# Antibody replacements against a Halorubellus output domain

The binder, an antibody Fv, covered a surface of helices and loops on the halobacterial output domain-containing protein from Halorubellus, where hydrophobic side chains lay beside acidic ones. All structures and binding effects here were computed, and only experiments could confirm them.

Target sequence: MNAPSFEPTFDADDGRYHLECSWDGRDQPGLVVIQAVADVLGRDPLDLEPLQATVDVDALTKLLTRHETPSLLVTFEYADATVTIDRSGSVTIDPD

Starting binder: VH: QVQLVQSGGGVVQPGRSLKLSCLASGYLSPNSWINWVKQRPGRGLEWIGRINPDSGRTHYNQDFKDRFTISRDKSKNTLYLQMNSLRPEDTAVYYCARTERMSPGDWGQGTLVTVSS VL: DIQMTQSPSTLSASVGDRVTITCKASENVSFYLSWYQQKPGKAPKLLIYGDNYLYTGVPSRFSGSGSGTDFTLTISSLQPDDFATYYCGQTQGGVPTFGQGTKVEVK

The predicted pose of the binder on its target:
């Protein structure tokens, strides 16, 4: 099984980057956020600040994986970007 | 599929210099940094630094930055570790390793450096 | 730098045993934790990345668990090929550090 891609796609209509994921056992939300933001910013993911200094990642994971309805959006700033993530697996990254 | 083939080791006297090579063959994704890692005999692993093969940008463990320099020759797809003012405690196997999923994932076979009078 | 402490240092086991190795970090390294296997004369092999994801080609008897500062590598049924030294490592903050290793040897 090839590792999942963490390369968001630019949408010229909204000026943001988008990635679609699946919150099963393969895609961990915290790992997705770190790698996707690094890709958008053109930075080494190991040079970004630790995600757990910005958001409670255990709580984020529970919110995204414990319910079947796609009624939840979570938005936060991480590194030099704004991240929006939902239960359906949609991740949106808006660089500052 | 990246294969890392290392060379350049040997026996050298204290105070001398040595340059290790790491030939990268195959495709490197844009975020595939190459690490150098030291392992003393019977000891654990110690990270020296890493380089981006495309840009040449480097990051160092501060413990090594004063004597060790990482570089690359883009035309030869080769990474280098220049080791200066070698000491007996620099006796070790040196690995190059590609970062994948934020971890050193693909490792070269290692190069033994022995610093001895 | 983040200190990584493994236990035990040496572990004697038989084929078929369930083997558990622990790793404790001096601070929260969630998402940045990895596990490696190394045999004498060979380079380390990545087994687990991102705390619990299995690296390509690694047998499913290997699994990672834990979060925060406390992590565990489990081998569900030890095979002859699994006698080796195991390391945990972390890459948070861009300066990787590793545990001192756990040698799994024949009982």
């Amino acid at each position: 099984m090839n590792a999942p891609s963490f390369e968001p796609t630019f949408d010229a209509d909204d000026g943001r980057y988008h990635l679609e994921c699946s919150w099963d056992g393969r895609d961990q939300p915290g790992l997705v956020v770190i790698q996707a933001v690094a890709d958008v910013l053109g930075r080494d993911p190991l040079d970004l600040e630790p995600l757990q200094a910005t958001v409670d990642v255990d709580a984020l994971t529970k919110l995204l994986t414990r319910h079947e309805t796609p009624s939840l959006l979570v938005t936060f700033e991480y590194a030099d970007a704004t991240v929006t993530i939902d239960r359906s697996g949609s991740v949106t990254i808006d660089p500052d | 599929q990246v294969q890392l083939v290392q060379s350049g080791g040997g026996v050298v006297q204290p105070g001398r210099s040595l340059k290790l090579s790491c030939l990268a063959s195959g495709y490197l994704s844009p975020n595939s940094w190459i690490n150098w890692v030291k392992q003393r005999p019977g000891r654990g692993l110690e990270w020296i630094g890493r380089i981006n093969p495309d840009s040449g940008r480097t990051h160092y463990n501060q413990d090594f930055k004063d004597r060790f320099t990482i570089s690359r020759d883009k035309s030869k797809n080769t990474l280098y570790l220049q080791m200066n003012s070698l000491r007996p405690e620099d006796t070790a196997v040196y690995y190059c390793a590609r970062t994948e999923r934020m971890s050193p994932g693909d490792w070269g076979q290692g190069t033994l450096v022995t610093v001895s009078s | 730098d983040i200190q990584m402490t493994q236990s035990p240092s040496t572990l004697s086991a038989s084929v078929g045993d369930r083997v558990t190795i622990t790793c404790k970090a001096s601070e929260n390294v969630s998402f940045y934790l990895s596990w490696y296997q190394q045999k004498p004369g060979k380079a380390p092999k990545l087994l687990i990345y991102g705390d619990n994801y299995l690296y390509t080609g690694v047998p499913s008897r290997f699994s990672g668990s834990g979060s925060g500062t406390d992590f565990t590598l489990t081998i569900s049924s030890l095979q002859p090929d699994d006698f080796a030294t195991y390391y945990c490592g972390q890459t948070q903050g861009g300066v990787p550090t590793f545990g001192q290793g756990t040698k799994v040897e024949v009982k």

Numbering ran sequentially along each chain. Each mutant was made from and compared with the baseline, the best design up to that point.

## Light Val29Ile

Applied to the starting binder, this replacement was predicted to benefit binding, and it entered the baseline. Neither side chain touched the target steadily, so the effect was probably indirect. New hydrogen bonds joined light Ser30 to target Gln52, heavy Asn31 to the target Arg43 backbone, and heavy His59 to target Asp44.

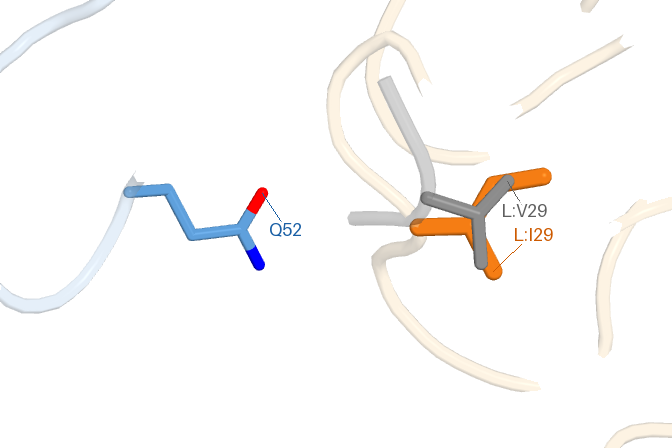
Light Val29Ile is shown with target Gln52, with the old side chain gray, the new one orange and the target blue. In every panel, a dashed line is a polar contact in that particular model; the text follows the consensus of the predictions, so the two can differ.

## Heavy Tyr27Asp, heavy Arg101Leu, light Gly50Val

This form was predicted to grip far less tightly and was dropped. Heavy Arg101 had rested against target Phe6 and formed a salt bridge with target Asp27, which leucine could not do. The mutant could not be placed reliably, leaving the cause uncertain.

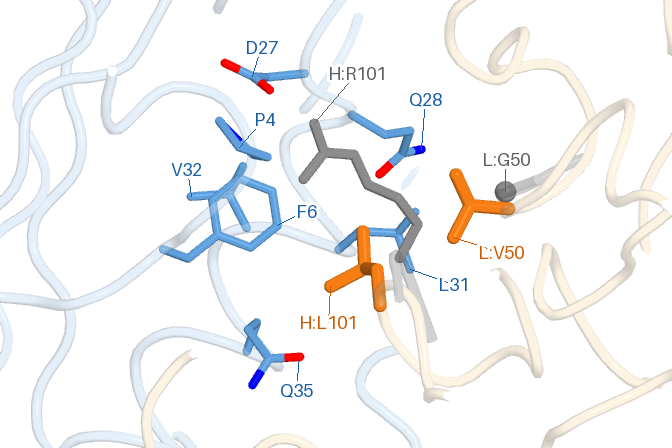
Heavy Arg101Leu and light Gly50Val are overlaid on the earlier pose near target Phe6, Asp27 and Leu31.

## Heavy Ser29Lys, light Thr91Ile

Taken together, these appeared to disfavor modelled binding and were discarded. The lysine reached target Glu7, but the isoleucine only grazed target Leu46, where threonine had sat snugly. Backbone hydrogen bonds from light Gly94 to target Leu46 and heavy Asn31 to target Arg43 disappeared.

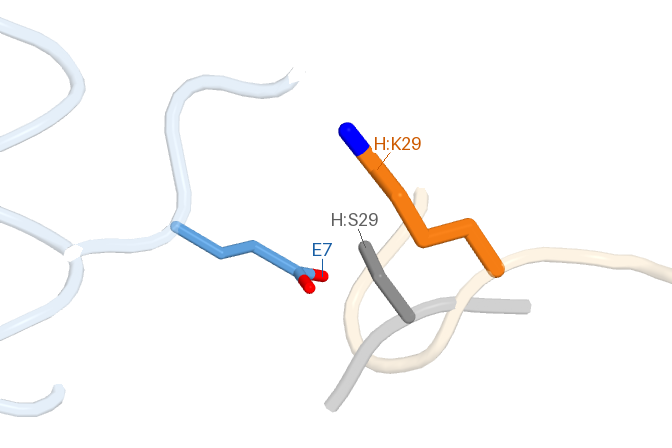
Heavy Ser29Lys is shown with target Glu7.

## Heavy Arg57Leu, light Phe31Tyr, light Thr91Leu

This set left predicted affinity about unchanged, and the baseline stayed. The tyrosine hydrogen-bonded to target Asp58 but gave up phenylalanine's contacts with target Leu31 and Ile34. Light Leu91 loosened contact with target Leu46, while heavy Leu57 remained peripheral. Gains and losses may have cancelled.

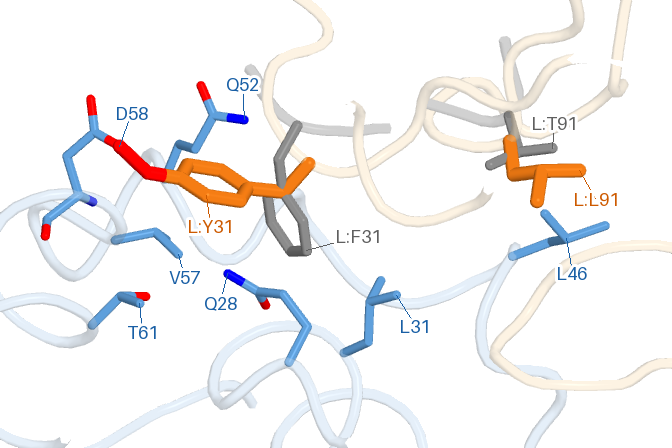
Light Phe31Tyr and Thr91Leu are shown with target Leu31, Leu46 and Asp58.

## Heavy Asn31Gly, heavy Arg101Lys, light Ser30Asn

With these replacements, binding was expected to be poorer, and none was kept. Glycine removed the asparagine's hydrogen bonds to target Asp39 and the backbone of target Ala38 and Arg43. The lysine met target Leu31 instead of Phe6 and Asp27, and light Asn30 lost serine's bond to target Gln52.

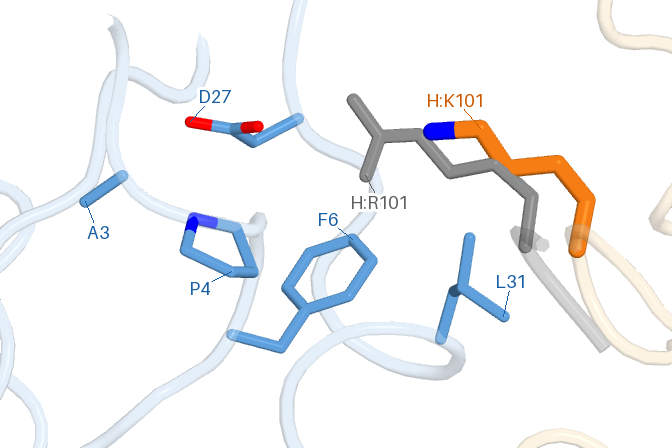
Heavy Arg101Lys is shown with target Phe6, Asp27 and Leu31.

## Heavy Asn31Gly, light Tyr32Trp

This pair was predicted to be highly detrimental and was dropped. Besides losing heavy Asn31, it removed the hydroxyl of light Tyr32, a residue that had touched target Ile34 and hydrogen-bonded to the target Leu51 backbone. No dependable binding position emerged, so the new contacts were unknown.

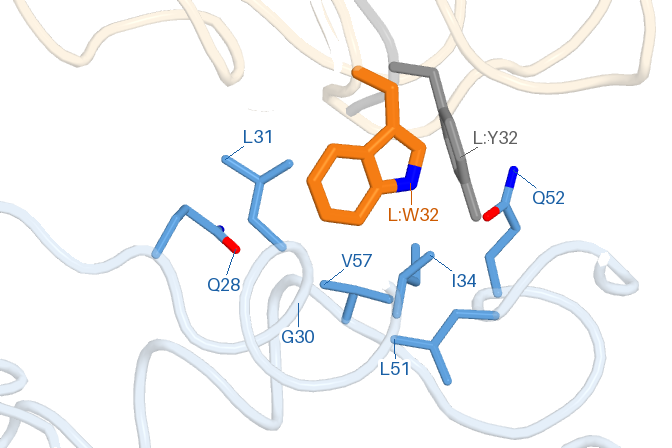
Light Tyr32Trp is shown with target Ile34 and Leu51.

## Light Tyr49His, light Gly93Asn

This mutant gripped less tightly in the model and was set aside. Light Tyr49, a framework residue, had covered target Leu31 and hydrogen-bonded to the target Arg26 backbone. The shorter histidine touched target Asp27 instead. Light position 93 only brushed target Leu46, before and after.

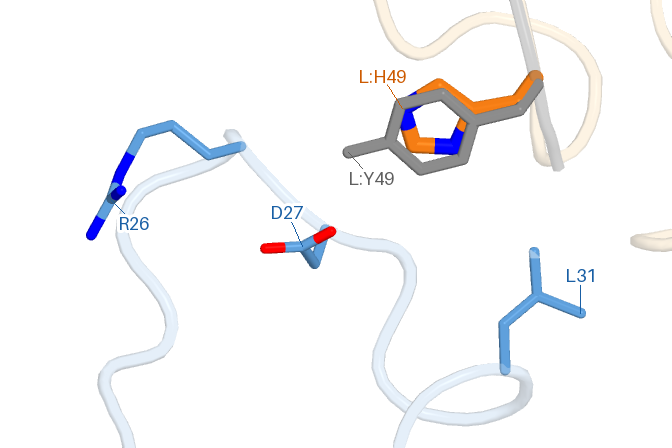
Light Tyr49His is shown with target Arg26, Asp27 and Leu31.

## Heavy Ser29Pro, light Gln92Leu

Together, these appeared to favor computed binding, and both joined the baseline. The leucine traded a hydrogen bond with target Gln52 for nonpolar contact with target Pro50. The proline touched target Ser5 and may have stiffened the first heavy loop, where Tyr27 gained a hydrogen bond to target Glu7.

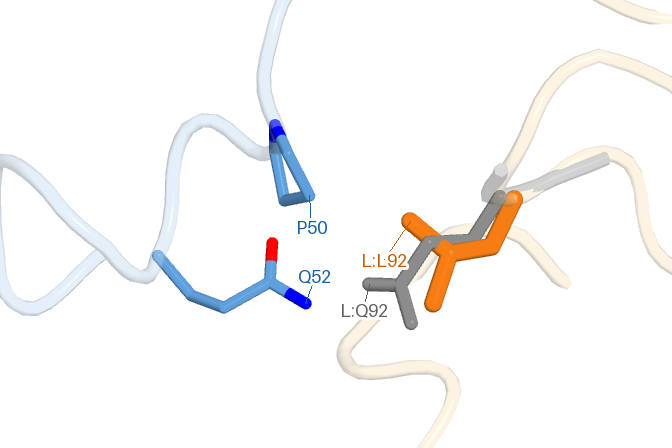
Light Gln92Leu is shown with target Pro50 and Gln52.

## Heavy Ser32Thr, heavy Met102Ile

These sharply lowered predicted affinity and were rejected. Methionine had spanned target Leu31, Ile34 and Leu46, whereas isoleucine kept only Leu31. Heavy position 32 made no steady contact, but heavy Asn31 and Tyr27 lost hydrogen bonds, suggesting a disturbed loop.

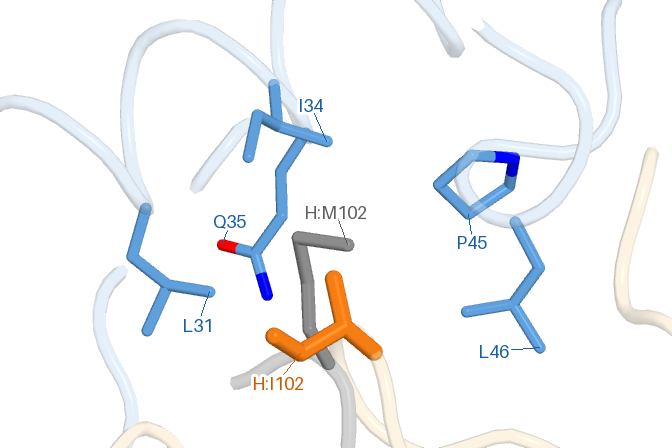
Heavy Met102Ile is shown with target Leu31, Ile34 and Leu46.

## Heavy His59Lys, heavy Arg101Tyr

With this pair, binding was expected to be better, and it became the baseline. Lysine exchanged histidine's hydrogen bonds to target Asp44 and Asp47 for a salt bridge with Asp47, plausibly suiting that acidic patch. Tyrosine kept contact with target Phe6 while giving up the bridge to target Asp27.

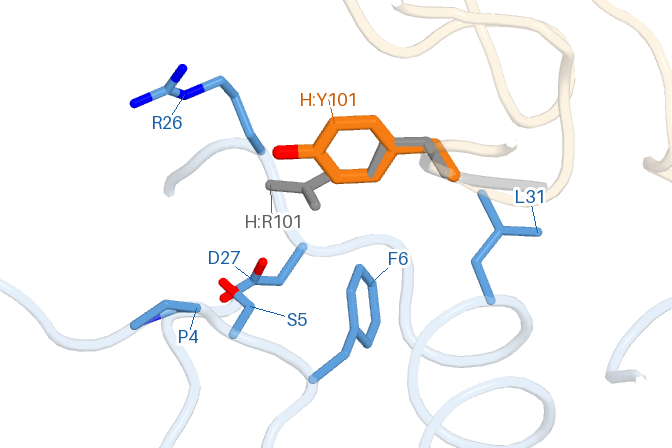
Heavy Arg101Tyr is shown with target Phe6 and Asp27.

## Heavy Met102Ile, light Ser30Tyr

These were predicted to be roughly neutral and were not adopted. This time isoleucine held target Leu31, Ile34 and Leu46, losing only Pro45, while the tyrosine lay against target Pro50 and Gln52. The cost of heavy Met102Ile therefore seemed to depend on the accompanying residues.

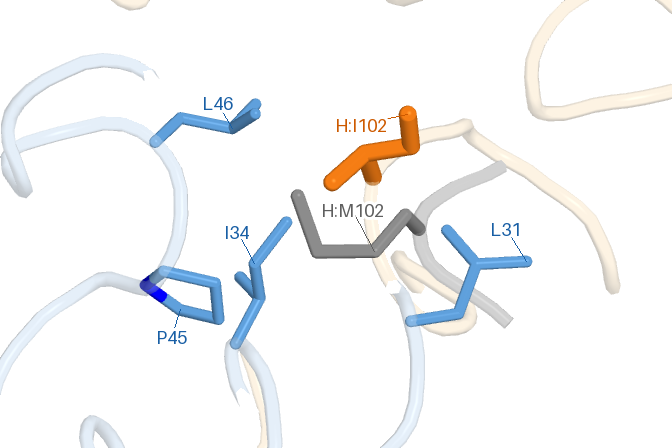
Heavy Met102Ile is shown with target Leu31, Ile34, Pro45 and Leu46.

## Heavy Asn31Lys, heavy Arg57Leu

This form was expected to hold the target less tightly and was dropped. Lysine formed a salt bridge with target Asp39 but lost the bonds to the target Ala38 and Arg43 backbone. Leucine lost arginine's bond to the target Gly42 backbone. The new charge pair apparently could not compensate.

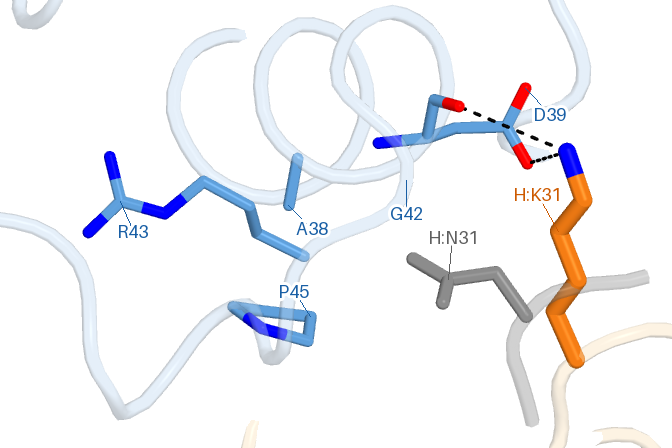
Heavy Asn31Lys is shown with target Ala38, Asp39 and Arg43.

## Heavy Pro29Thr, light Tyr49Phe

In combination, these appeared to disfavor modelled binding strongly, and neither was kept. Phenylalanine still covered target Leu31 but had no hydroxyl for the target Arg26 backbone. Heavy position 29 still only skimmed target Glu7, yet heavy Tyr27, heavy Asn31 and light Gly94 all lost hydrogen bonds.

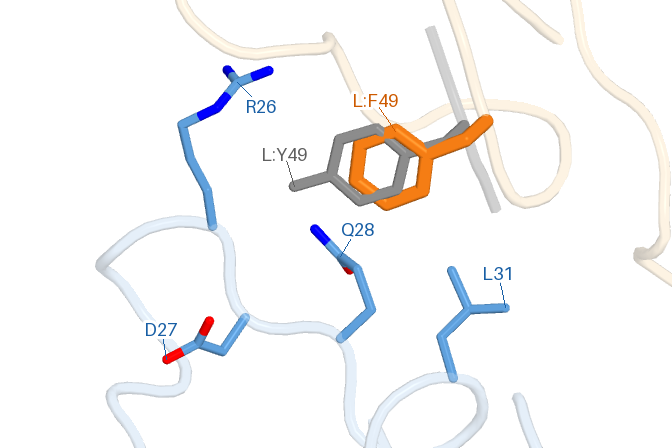
Light Tyr49Phe is shown with target Arg26 and Leu31.

## Heavy Pro30Tyr, heavy Asp54Glu, heavy Pro104Leu

This set raised predicted affinity and was carried forward whole. Where proline had scarcely reached target Glu7, tyrosine lay against target Glu7 and Asp39 and hydrogen-bonded to the latter's backbone. The other replacements made no steady contact, though indirect contributions remained possible, and heavy Thr99 gained contact with target Leu46.

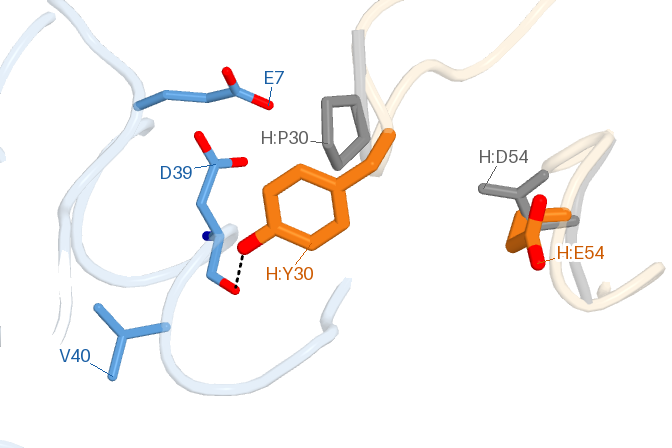
Heavy Pro30Tyr and Asp54Glu are shown with target Glu7 and Asp39.

## Heavy Arg50Asn, light Tyr49Phe, light Thr91Ser

With these, binding was expected to be much poorer, and the baseline stayed. Arginine had formed salt bridges with target Asp44 and Asp47 and touched target Leu46, while neutral asparagine only hydrogen-bonded to Asp44. The bond to target Arg26 vanished again, and light Ser91, lacking threonine's methyl, hardly met target Leu46.

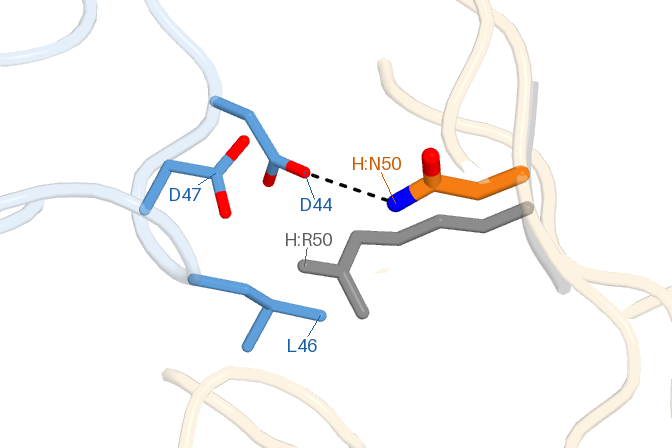
Heavy Arg50Asn is shown with target Asp44, Leu46 and Asp47.

## Heavy Tyr30Phe, heavy Thr99Ser, light Tyr32Phe

This trio was predicted to be very detrimental and was discarded. Without their hydroxyls, heavy Phe30 and light Phe32 lost hydrogen bonds to the backbone of target Asp39 and Leu51, respectively. Heavy Ser99 largely lost contact with target Leu46. Any of these could have contributed.

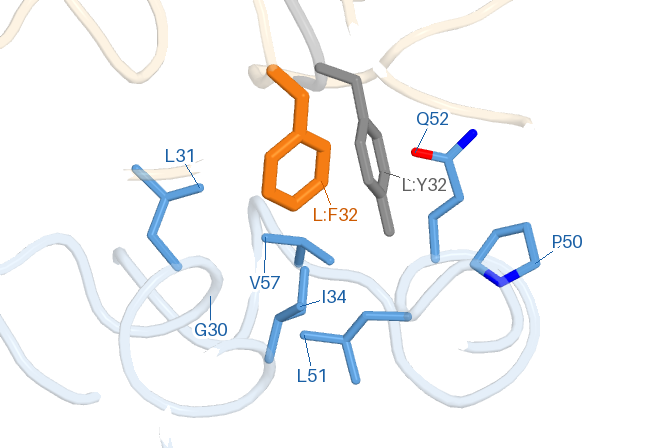
Light Tyr32Phe is shown with target Ile34 and Leu51.

## Light Thr91Arg

This mutant's predicted grip was far weaker, and it was dropped. Arginine still touched target Leu46, but heavy Thr99 no longer did, and heavy Asn31 lost its bond to target Ala38. A long, charged side chain probably fitted poorly beside the hydrophobic leucine.

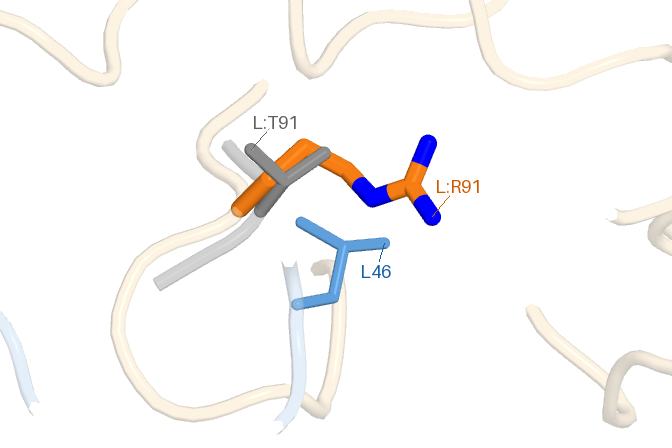
Light Thr91Arg is shown with target Leu46.

## Heavy Tyr101Met, light Gly94Phe

Together, these appeared to disfavor computed binding greatly and were rejected. Methionine lost the ring contact with target Phe6. Phenylalanine lost glycine's backbone bond to target Leu46, perhaps because its bulk shifted the loop, and heavy Arg50 lost its bridge to target Asp47.

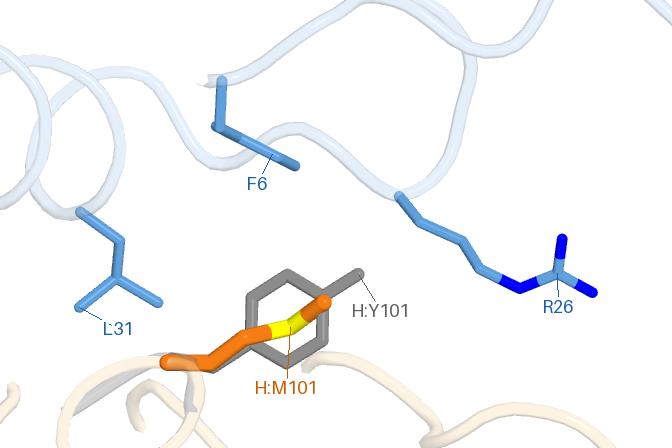
Heavy Tyr101Met is shown with target Phe6, Arg26 and Leu31.

## The resulting design

The best design carried light Val29Ile and Gln92Leu, with heavy Ser29Pro, Pro30Tyr, Asp54Glu, His59Lys, Arg101Tyr and Pro104Leu. It was predicted to bind far better than the starting binder, with a confidently modelled interface.

Final binder: VH: QVQLVQSGGGVVQPGRSLKLSCLASGYLPYNSWINWVKQRPGRGLEWIGRINPESGRTKYNQDFKDRFTISRDKSKNTLYLQMNSLRPEDTAVYYCARTEYMSLGDWGQGTLVTVSS VL: DIQMTQSPSTLSASVGDRVTITCKASENISFYLSWYQQKPGKAPKLLIYGDNYLYTGVPSRFSGSGSGTDFTLTISSLQPDDFATYYCGQTLGGVPTFGQGTKVEVK

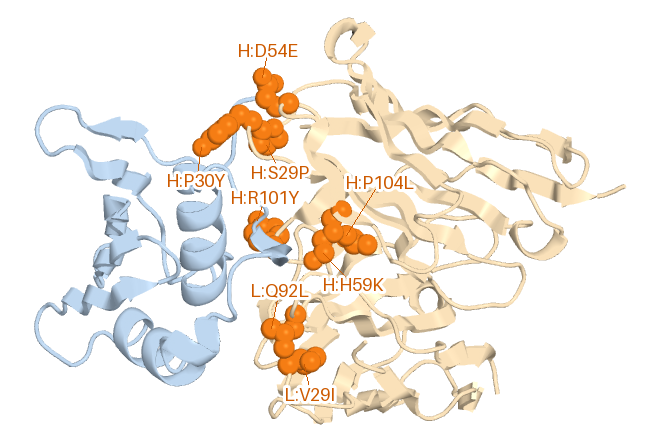
The final complex is shown with the target pale blue, the binder pale orange and the replaced side chains as orange spheres.

## What the target wanted

The predictions favored nonpolar cover for target Leu31, Ile34 and Leu46, supplied by heavy Met102, light Phe31 and the compact threonines at light 91 and heavy 99. Target Asp44 and Asp47 suited positive charges, from heavy Arg50 and Lys59. At the edges, target Phe6 suited heavy Tyr101, and target Pro50 suited light Leu92.

They also favored hydrogen bonds to the target backbone, made by heavy Asn31, light Gly94, and the tyrosines at heavy 30, light 32 and light 49. They argued against removing those hydroxyls, replacing heavy Asn31 or Arg50, adding bulk at light 94, or putting arginine at light 91. Only that last warning came from an isolated replacement, and the others were inferred from combined mutants.